# A helical minibinder against an archaeal peroxiredoxin

The target was an archaeal peroxiredoxin, a member of an enzyme family that reduces peroxides.

Target sequence: MLNVGDKAPDFTLMAYDRSMVTLSEHTGNRIILAFYPAAFTGVCTTEICTFSDSLTKLSESDTIIFGISADNVFANKIFAEQNNIKFPLLCDVERTAIKAYGVDIENFGAPGYVASQRSIFVIEEDGSIGYVWIAENPGIEPKYSEVFDYIKS

Starting 74-residue binder: GINEMFEKVYEFMEKVLEGLANGELTDEDFREFMKEFKKLVKEQAKENGLDFKELYDFFMISFLYKADVILRNQ

Folding the sequences together gives this model.
Amino acid sequence: MLNVGDKAPDFTLMAYDRSMVTLSEHTGNRIILAFYPAAFTGVCTTEICTFSDSLTKLSESDTIIFGISADNVFANKIFAEQNNIKFPLLCDVERTAIKAYGVDIENFGAPGYVASQRSIFVIEEDGSIGYVWIAENPGIEPKYSEVFDYIKS
Amino acid sequence: GINEMFEKVYEFMEKVLEGLANGELTDEDFREFMKEFKKLVKEQAKENGLDFKELYDFFMISFLYKADVILRNQ
């Protein structure tokens, strides 16, 4: 289980535009990782749109955001297009980041289907974890005001 | 009925899933699939007296699972 103060596990994942994102290459910025269970579903749509609508606030505090799910590039690309999402969605098809962050959930809607539990991690400029929120179940939305208040502090 | 709904929706998925498996799926193919998929599920929810949002999430997760199986087995 990752705790506040731990080093954020590194990863390299393909974004929906097929570019590669390596977390450690963004050290020096505060980073929000928004893990979500599945593209196109109702709660995931609300979450990702909420963060996209808040990009101006994030930019003012030099904070970047990556969305992460086990969805393939086609799914995450069309998910972003349909909702006019303005930040990268990372395609963790191998579940490497999902497992490293300890947010994998099994049998998500089908036997053997491993998805990400909804969660928010804030990574500080030095690469350490400064904030952790993990949903009790996939239907629970993040505490958006809590995250934004944290970023502002 | 319900069995007919499952047949229609899963048959509709087959072309896109085959394209994914063969490496022939394009973004445009998938975009068109998503548009028609939403329309089909909405029609099936209405015909069967089911909640559209619940039915859509169910079939969407089923599709994503099927796509995941294909990609992990390549």

A structure prediction model produced every structure and binding outcome described here, and none was measured.

The starting binder sat on the target mainly through its second and third helices. From helix 2, F30 packed against target F40, F74, A75 and I78, and M34 against F40 and I78. Nearby, D27 formed salt bridges with target R18 and K77, and R31 with target E81. Binder L20, in helix 1, and L25, in the following loop, also met F74.

Helix 3 ran along the target's loops. Its Y56 and M60 lay against F40, D57 against T41, I61 against T41, F108, G109 and Y113, Y65 against A110 and Y113, and L71 against N72. Binder D68 paired with target R95.

Each mutant carried one substitution and was compared with the baseline, the best design up to that point.

## Helix 3 and the surface around target Y113

For L64I, predicted affinity was severely compromised. Binder L64, in helix 3, had lightly touched target A38, A39, D71, A75 and Y113. With isoleucine, no reliable bound arrangement emerged, so there were no new contacts to compare. Isoleucine has the same volume as leucine but branches at the beta carbon, next to the backbone, which may have suited the helix or the site poorly. Leucine stayed.

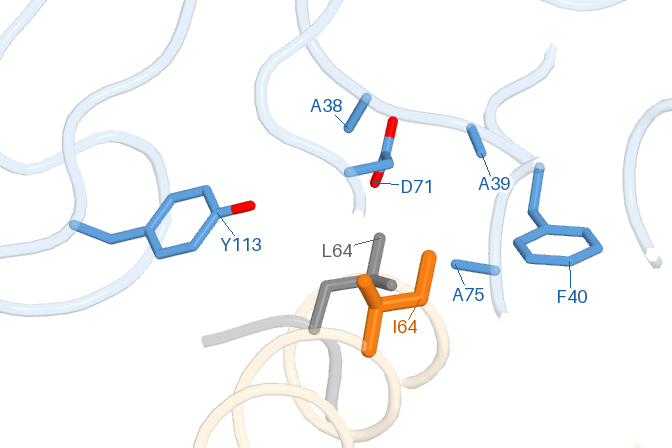
L64I beside target A38, A39, F40, D71, A75 and Y113, with the old side chain in gray, the new one in orange and target residues in blue. The close-ups each come from a single predicted structure, whose polar contacts are dashed; only those that persist from model to model count as bonds in the text.

The Y65H mutant looked like a better binder in the model and became the baseline. Histidine packed on target A110 and Y113, just as tyrosine had, with a smaller, more polar ring. Elsewhere, binder R31 gained packing against target E81, while L25 loosened from F74 and M34 from I78. These mixed shifts did not clearly explain the gain.

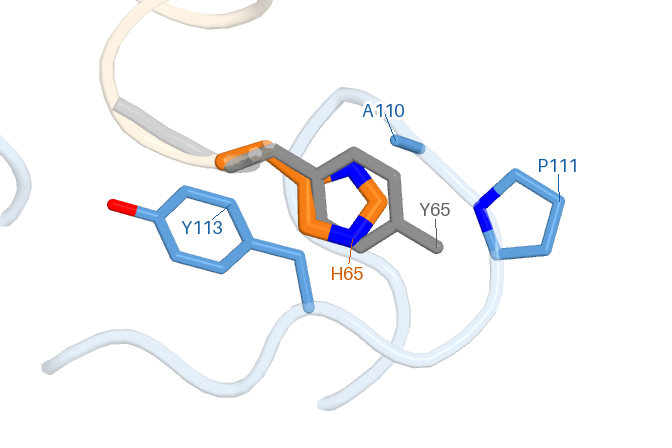
Y65H with target A110, P111 and Y113.

## Target N72 and F74, and positions off the interface

Grafting L25W onto the baseline left its predicted grip about the same. The loop leucine now only grazed target F74, and tryptophan made no consistent target contact despite its size. Binder L20 also lost its packing on F74. The larger ring apparently found nothing useful to rest against, and it was not kept.

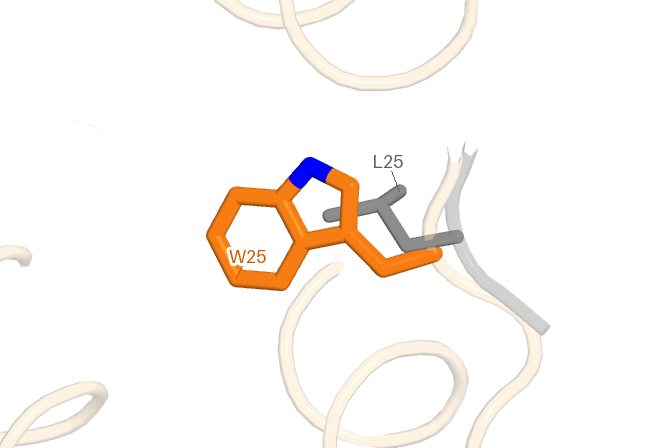
L25W, with no target residue near enough to be drawn.

After L71Q, modelled binding deteriorated. Leucine, near the end of helix 3, had packed on target N72, and glutamine kept that contact while adding a hydrogen bond to it. A polar group must give up bonds to water to make such a bond, so the exchange may not have repaid the loss of a nonpolar side chain. L71 was retained.

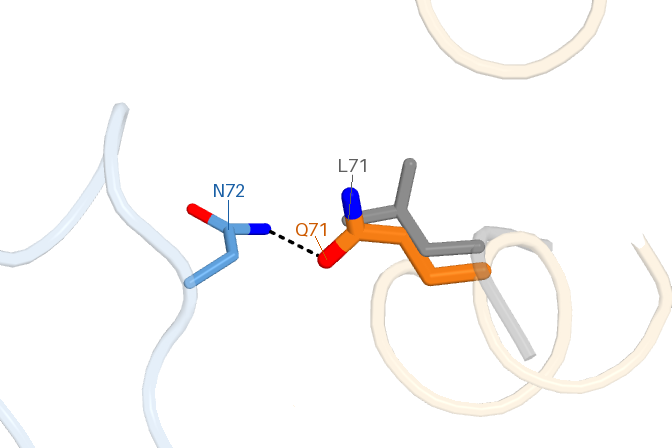
L71Q facing target N72.

The computed result for A67M was much tighter binding, and the methionine was carried forward. Alanine in helix 3 had just brushed target N72, whereas the longer side chain brushed F74 as well. Binder L25 regained its packing on F74 and M34 on I78, while R31 lost its packing on E81. With such light direct contact, the benefit may have come from filling space between the helices and the target and steadying neighbouring side chains.

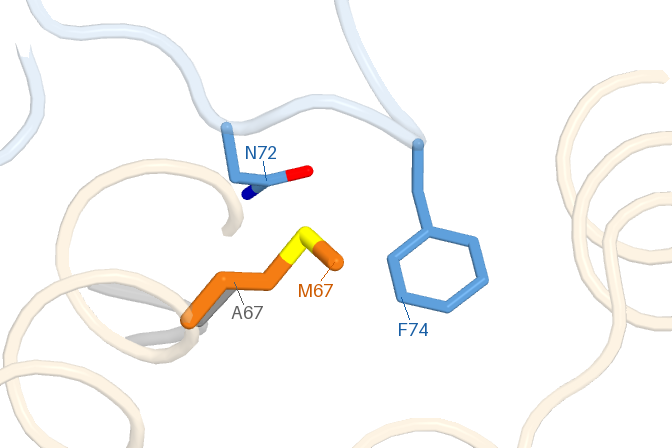
A67M alongside target N72 and F74.

For L40H, predicted affinity was essentially unaltered. Neither leucine nor histidine at this helix 2 position held a lasting contact with the target, which probably explains why a marked change in polarity mattered so little. The baseline kept leucine.

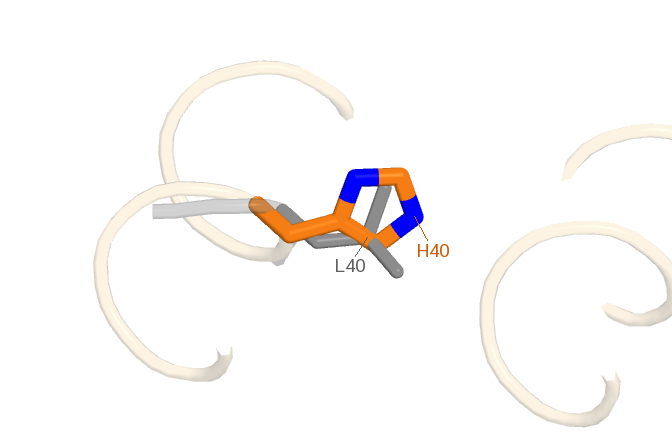
L40H, which has no target residue close enough to show.

## The charged residues around the interface

The D68Y mutant looked like a far worse binder in the prediction. Aspartate in helix 3 had formed a salt bridge with target R95 and packed on Y113. Tyrosine lay against V93 and R95 but could not supply the negative charge. Farther along the helix, binder D57 lost a hydrogen bond to the backbone of target G42, and I61 came away from T41. Binder R72 no longer sat near the like-charged R95, but any relief was evidently too small. The salt bridge seemed to help position the whole helix, and D68 stayed.

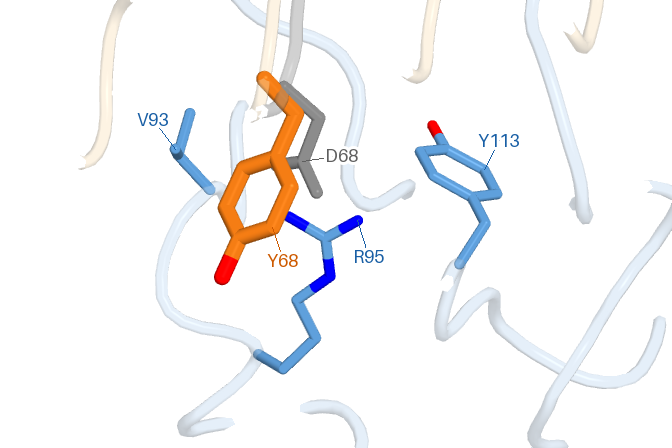
D68Y among target V93, R95 and Y113.

Grafting D27W onto the baseline loosened its predicted grip. The helix 2 aspartate had packed against target K77 and formed a salt bridge with it. Tryptophan spread over V73, F74 and K77, but the charge pair was gone, and binder F30 lost its packing on target F40. Added nonpolar surface appeared to be a poor trade for charge complementarity here, so the substitution was dropped.

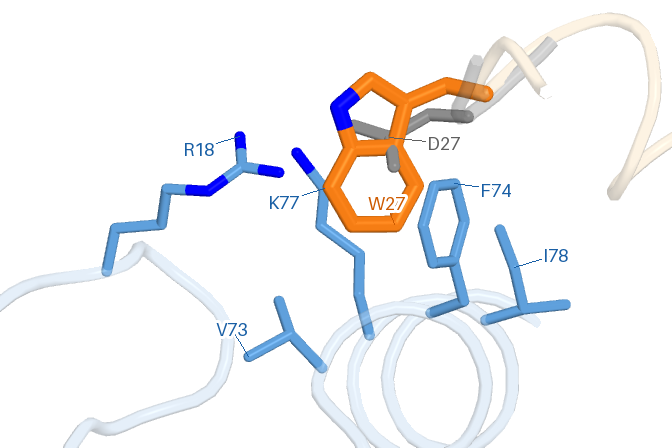
D27W with target R18, V73, F74, K77 and I78.

With R31D, modelled binding deteriorated sharply. Arginine, one helical turn from D27, had packed on target I78 and paired with E81. Aspartate still touched I78 but placed a negative charge beside the negative E81. The salt bridge from binder D27 to target K77 also disappeared, as did the packing of binder F30 on target F40. Turning attraction into repulsion probably unsettled this stretch of helix 2, and arginine was retained.

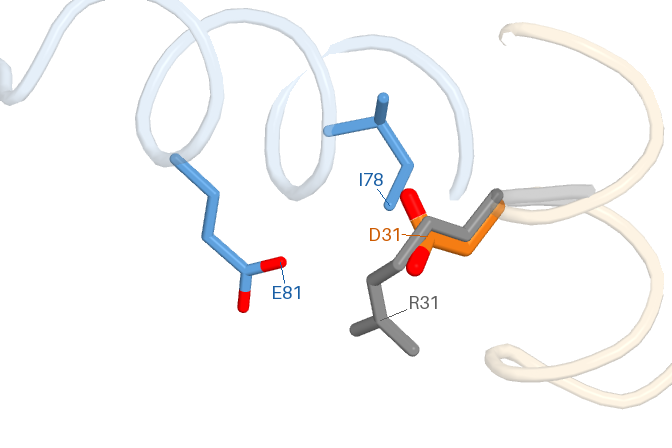
R31D next to target I78 and E81.

## The central pocket and its surroundings

For L64V, the computed binding was much weaker. Valine still grazed target D71, A75 and Y113, but no longer reached A38 or A39 as leucine had. Binder F30 lost target F40, and binder I61 lost target Y113. Shortening the side chain apparently affected the seating of both helices, and valine was not adopted.

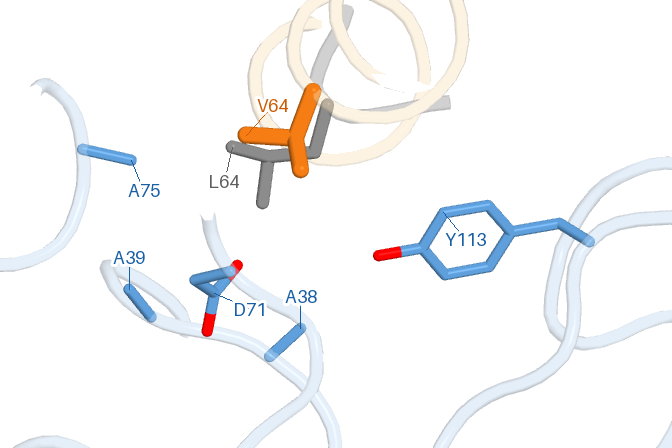
L64V amid target A38, A39, D71, A75 and Y113.

With L64T, predicted affinity was again heavily compromised. Threonine packed on target Y113 but gave up leucine's other light contacts, and the same F30 and I61 contacts were lost as with valine. Neither size nor polarity alone could account for all the results at this position, since isoleucine was as large and nonpolar as leucine. All three replacements were beta-branched, suggesting that leucine's shape or its greater preference for helices mattered. L64 remained.

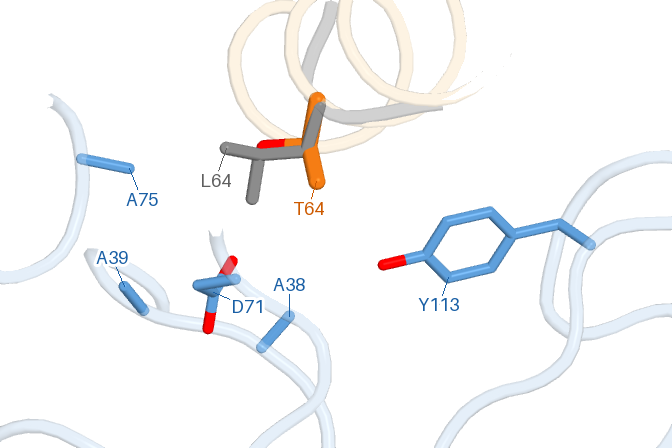
L64T with target A38, A39, D71, A75 and Y113 around it.

The R72V mutant looked like neither a better nor a worse binder in the model. Arginine, at the end of helix 3, had sat close to the positive target R95, whereas valine only just touched it. Removing the apparent repulsion brought no clear benefit, perhaps because a flexible arginine at the rim could accommodate it. The baseline kept R72.

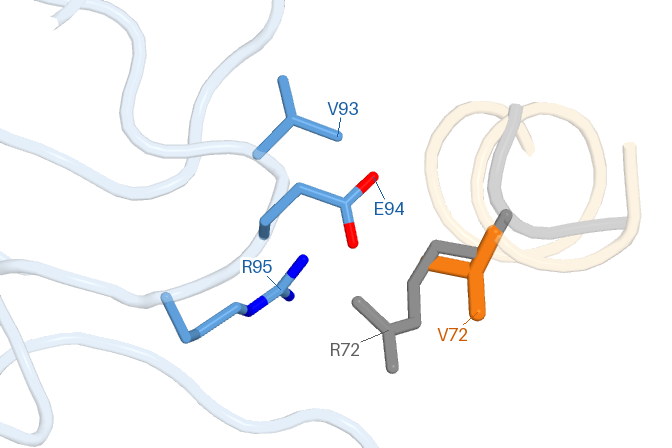
R72V near target V93, E94 and R95.

Grafting L20Q onto the baseline greatly loosened its predicted grip. Leucine in helix 1 had packed on target F74, while glutamine left that ring and merely skimmed N72. Binder L71 picked up target V93, which did not compensate. Since the L20 contact with F74 had also vanished in L25W without a clear cost, the polar amide may additionally have disturbed the binder's own nonpolar packing. L20 was kept.

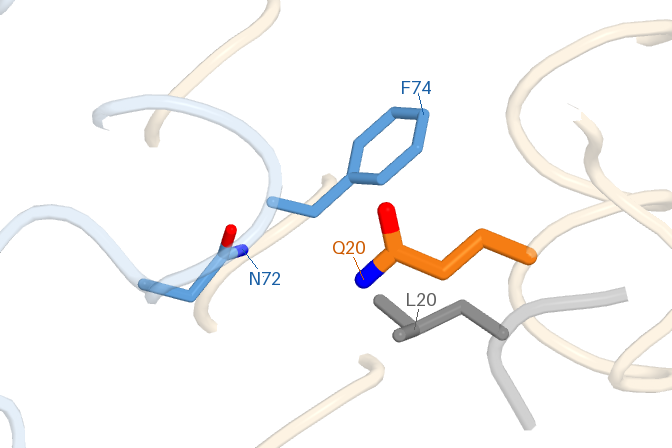
L20Q with target N72 and F74.

## The middle of helix 3

After F63L, modelled binding improved, and this mutant became the baseline. Neither phenylalanine nor leucine made a steady contact with the target, but the neighbouring binder L64 now packed properly on target A38. The effect was presumably indirect, with the smaller side chain letting helix 3 settle more closely.

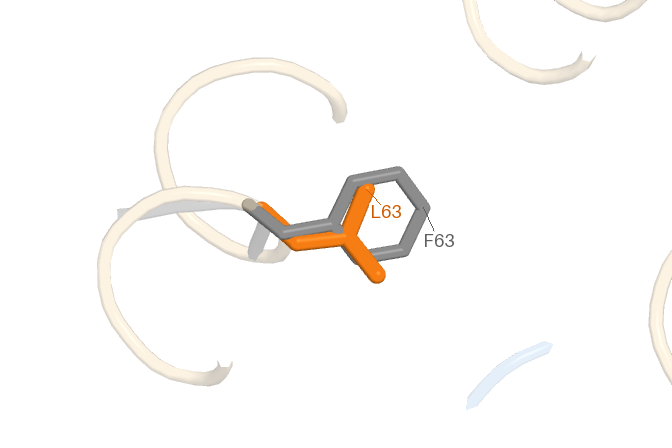
F63L, with no target residue within drawing range.

The computed result for M60V was tighter binding, and valine joined the baseline. Both side chains packed on target F40, so the contacts alone did not explain the gain. A compact, less flexible residue may have met the ring at a lower cost in lost motion. Beta branching was evidently acceptable here, one turn from position 64.

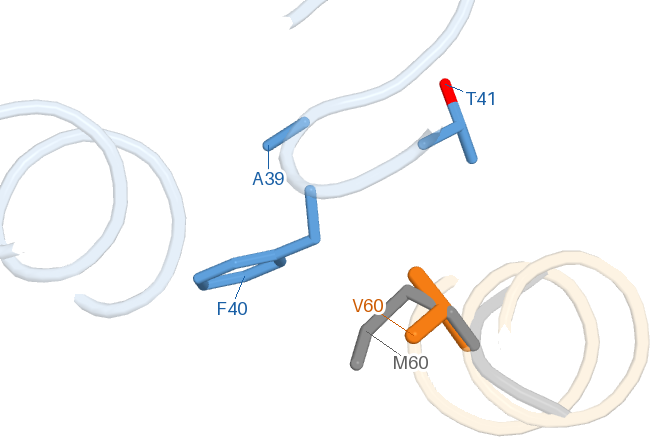
M60V beside target A39, F40 and T41.

For H65Q, predicted affinity was about the same. Glutamine packed on target A110 and Y113 as histidine had, and binder I61 gained packing on target G109. An aromatic ring therefore seemed unnecessary at position 65, but with no clear advantage for glutamine, histidine stayed.

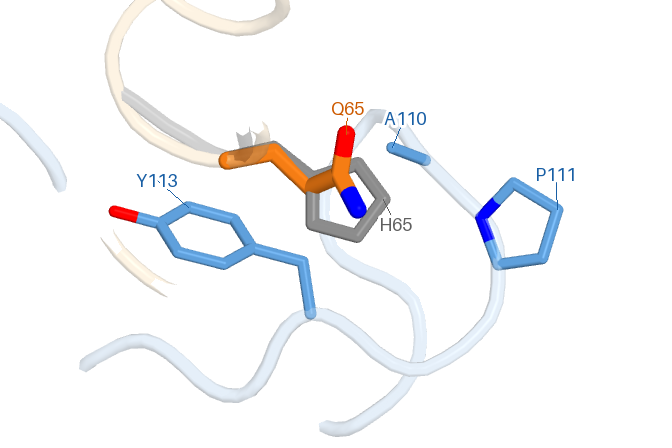
H65Q against target A110, P111 and Y113.

## The complex as a whole

The best design carried M60V+F63L+Y65H+A67M, all in helix 3. It was predicted to bind far better than the starting design, with a confidently modelled interface.

Final sequence: GINEMFEKVYEFMEKVLEGLANGELTDEDFREFMKEFKKLVKEQAKENGLDFKELYDFFVISLLHKMDVILRNQ

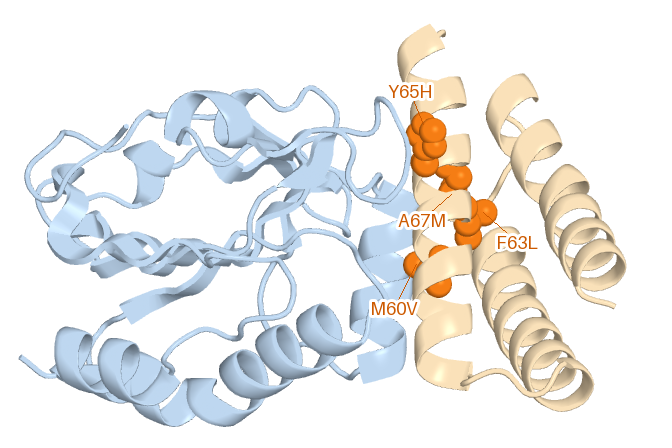
The whole final complex, with the target in pale blue, the binder in pale orange and the side chains that differ from the start as orange spheres.

The predictions favored a nonpolar centre over target F40, F74 and I78, supplied by binder L20, F30, M34 and V60, with I61 against target T41, F108 and Y113. F30, M34 and I61 were never substituted, so their importance was inferred from contacts alone. Position 64 needed leucine among the residues tried. Around it, the model preferred methionine to alanine at 67, leucine to phenylalanine at 63, valine to methionine at 60, and a medium-sized polar side chain at 65.

At the edges, the predictions favored complementary charges: binder D27 facing target R18 and K77, R31 facing E81, and D68 facing R95. Binder positions 25, 40 and 72 tolerated the substitutions tested, although R72 ended with a salt bridge to target E94 and a hydrogen bond to the backbone of V93. The changes to avoid, by these predictions, were beta-branched residues at 64, glutamine in place of leucine at 20 or 71, bulky aromatics in place of aspartate at 27 or 68, and a negative charge at 31.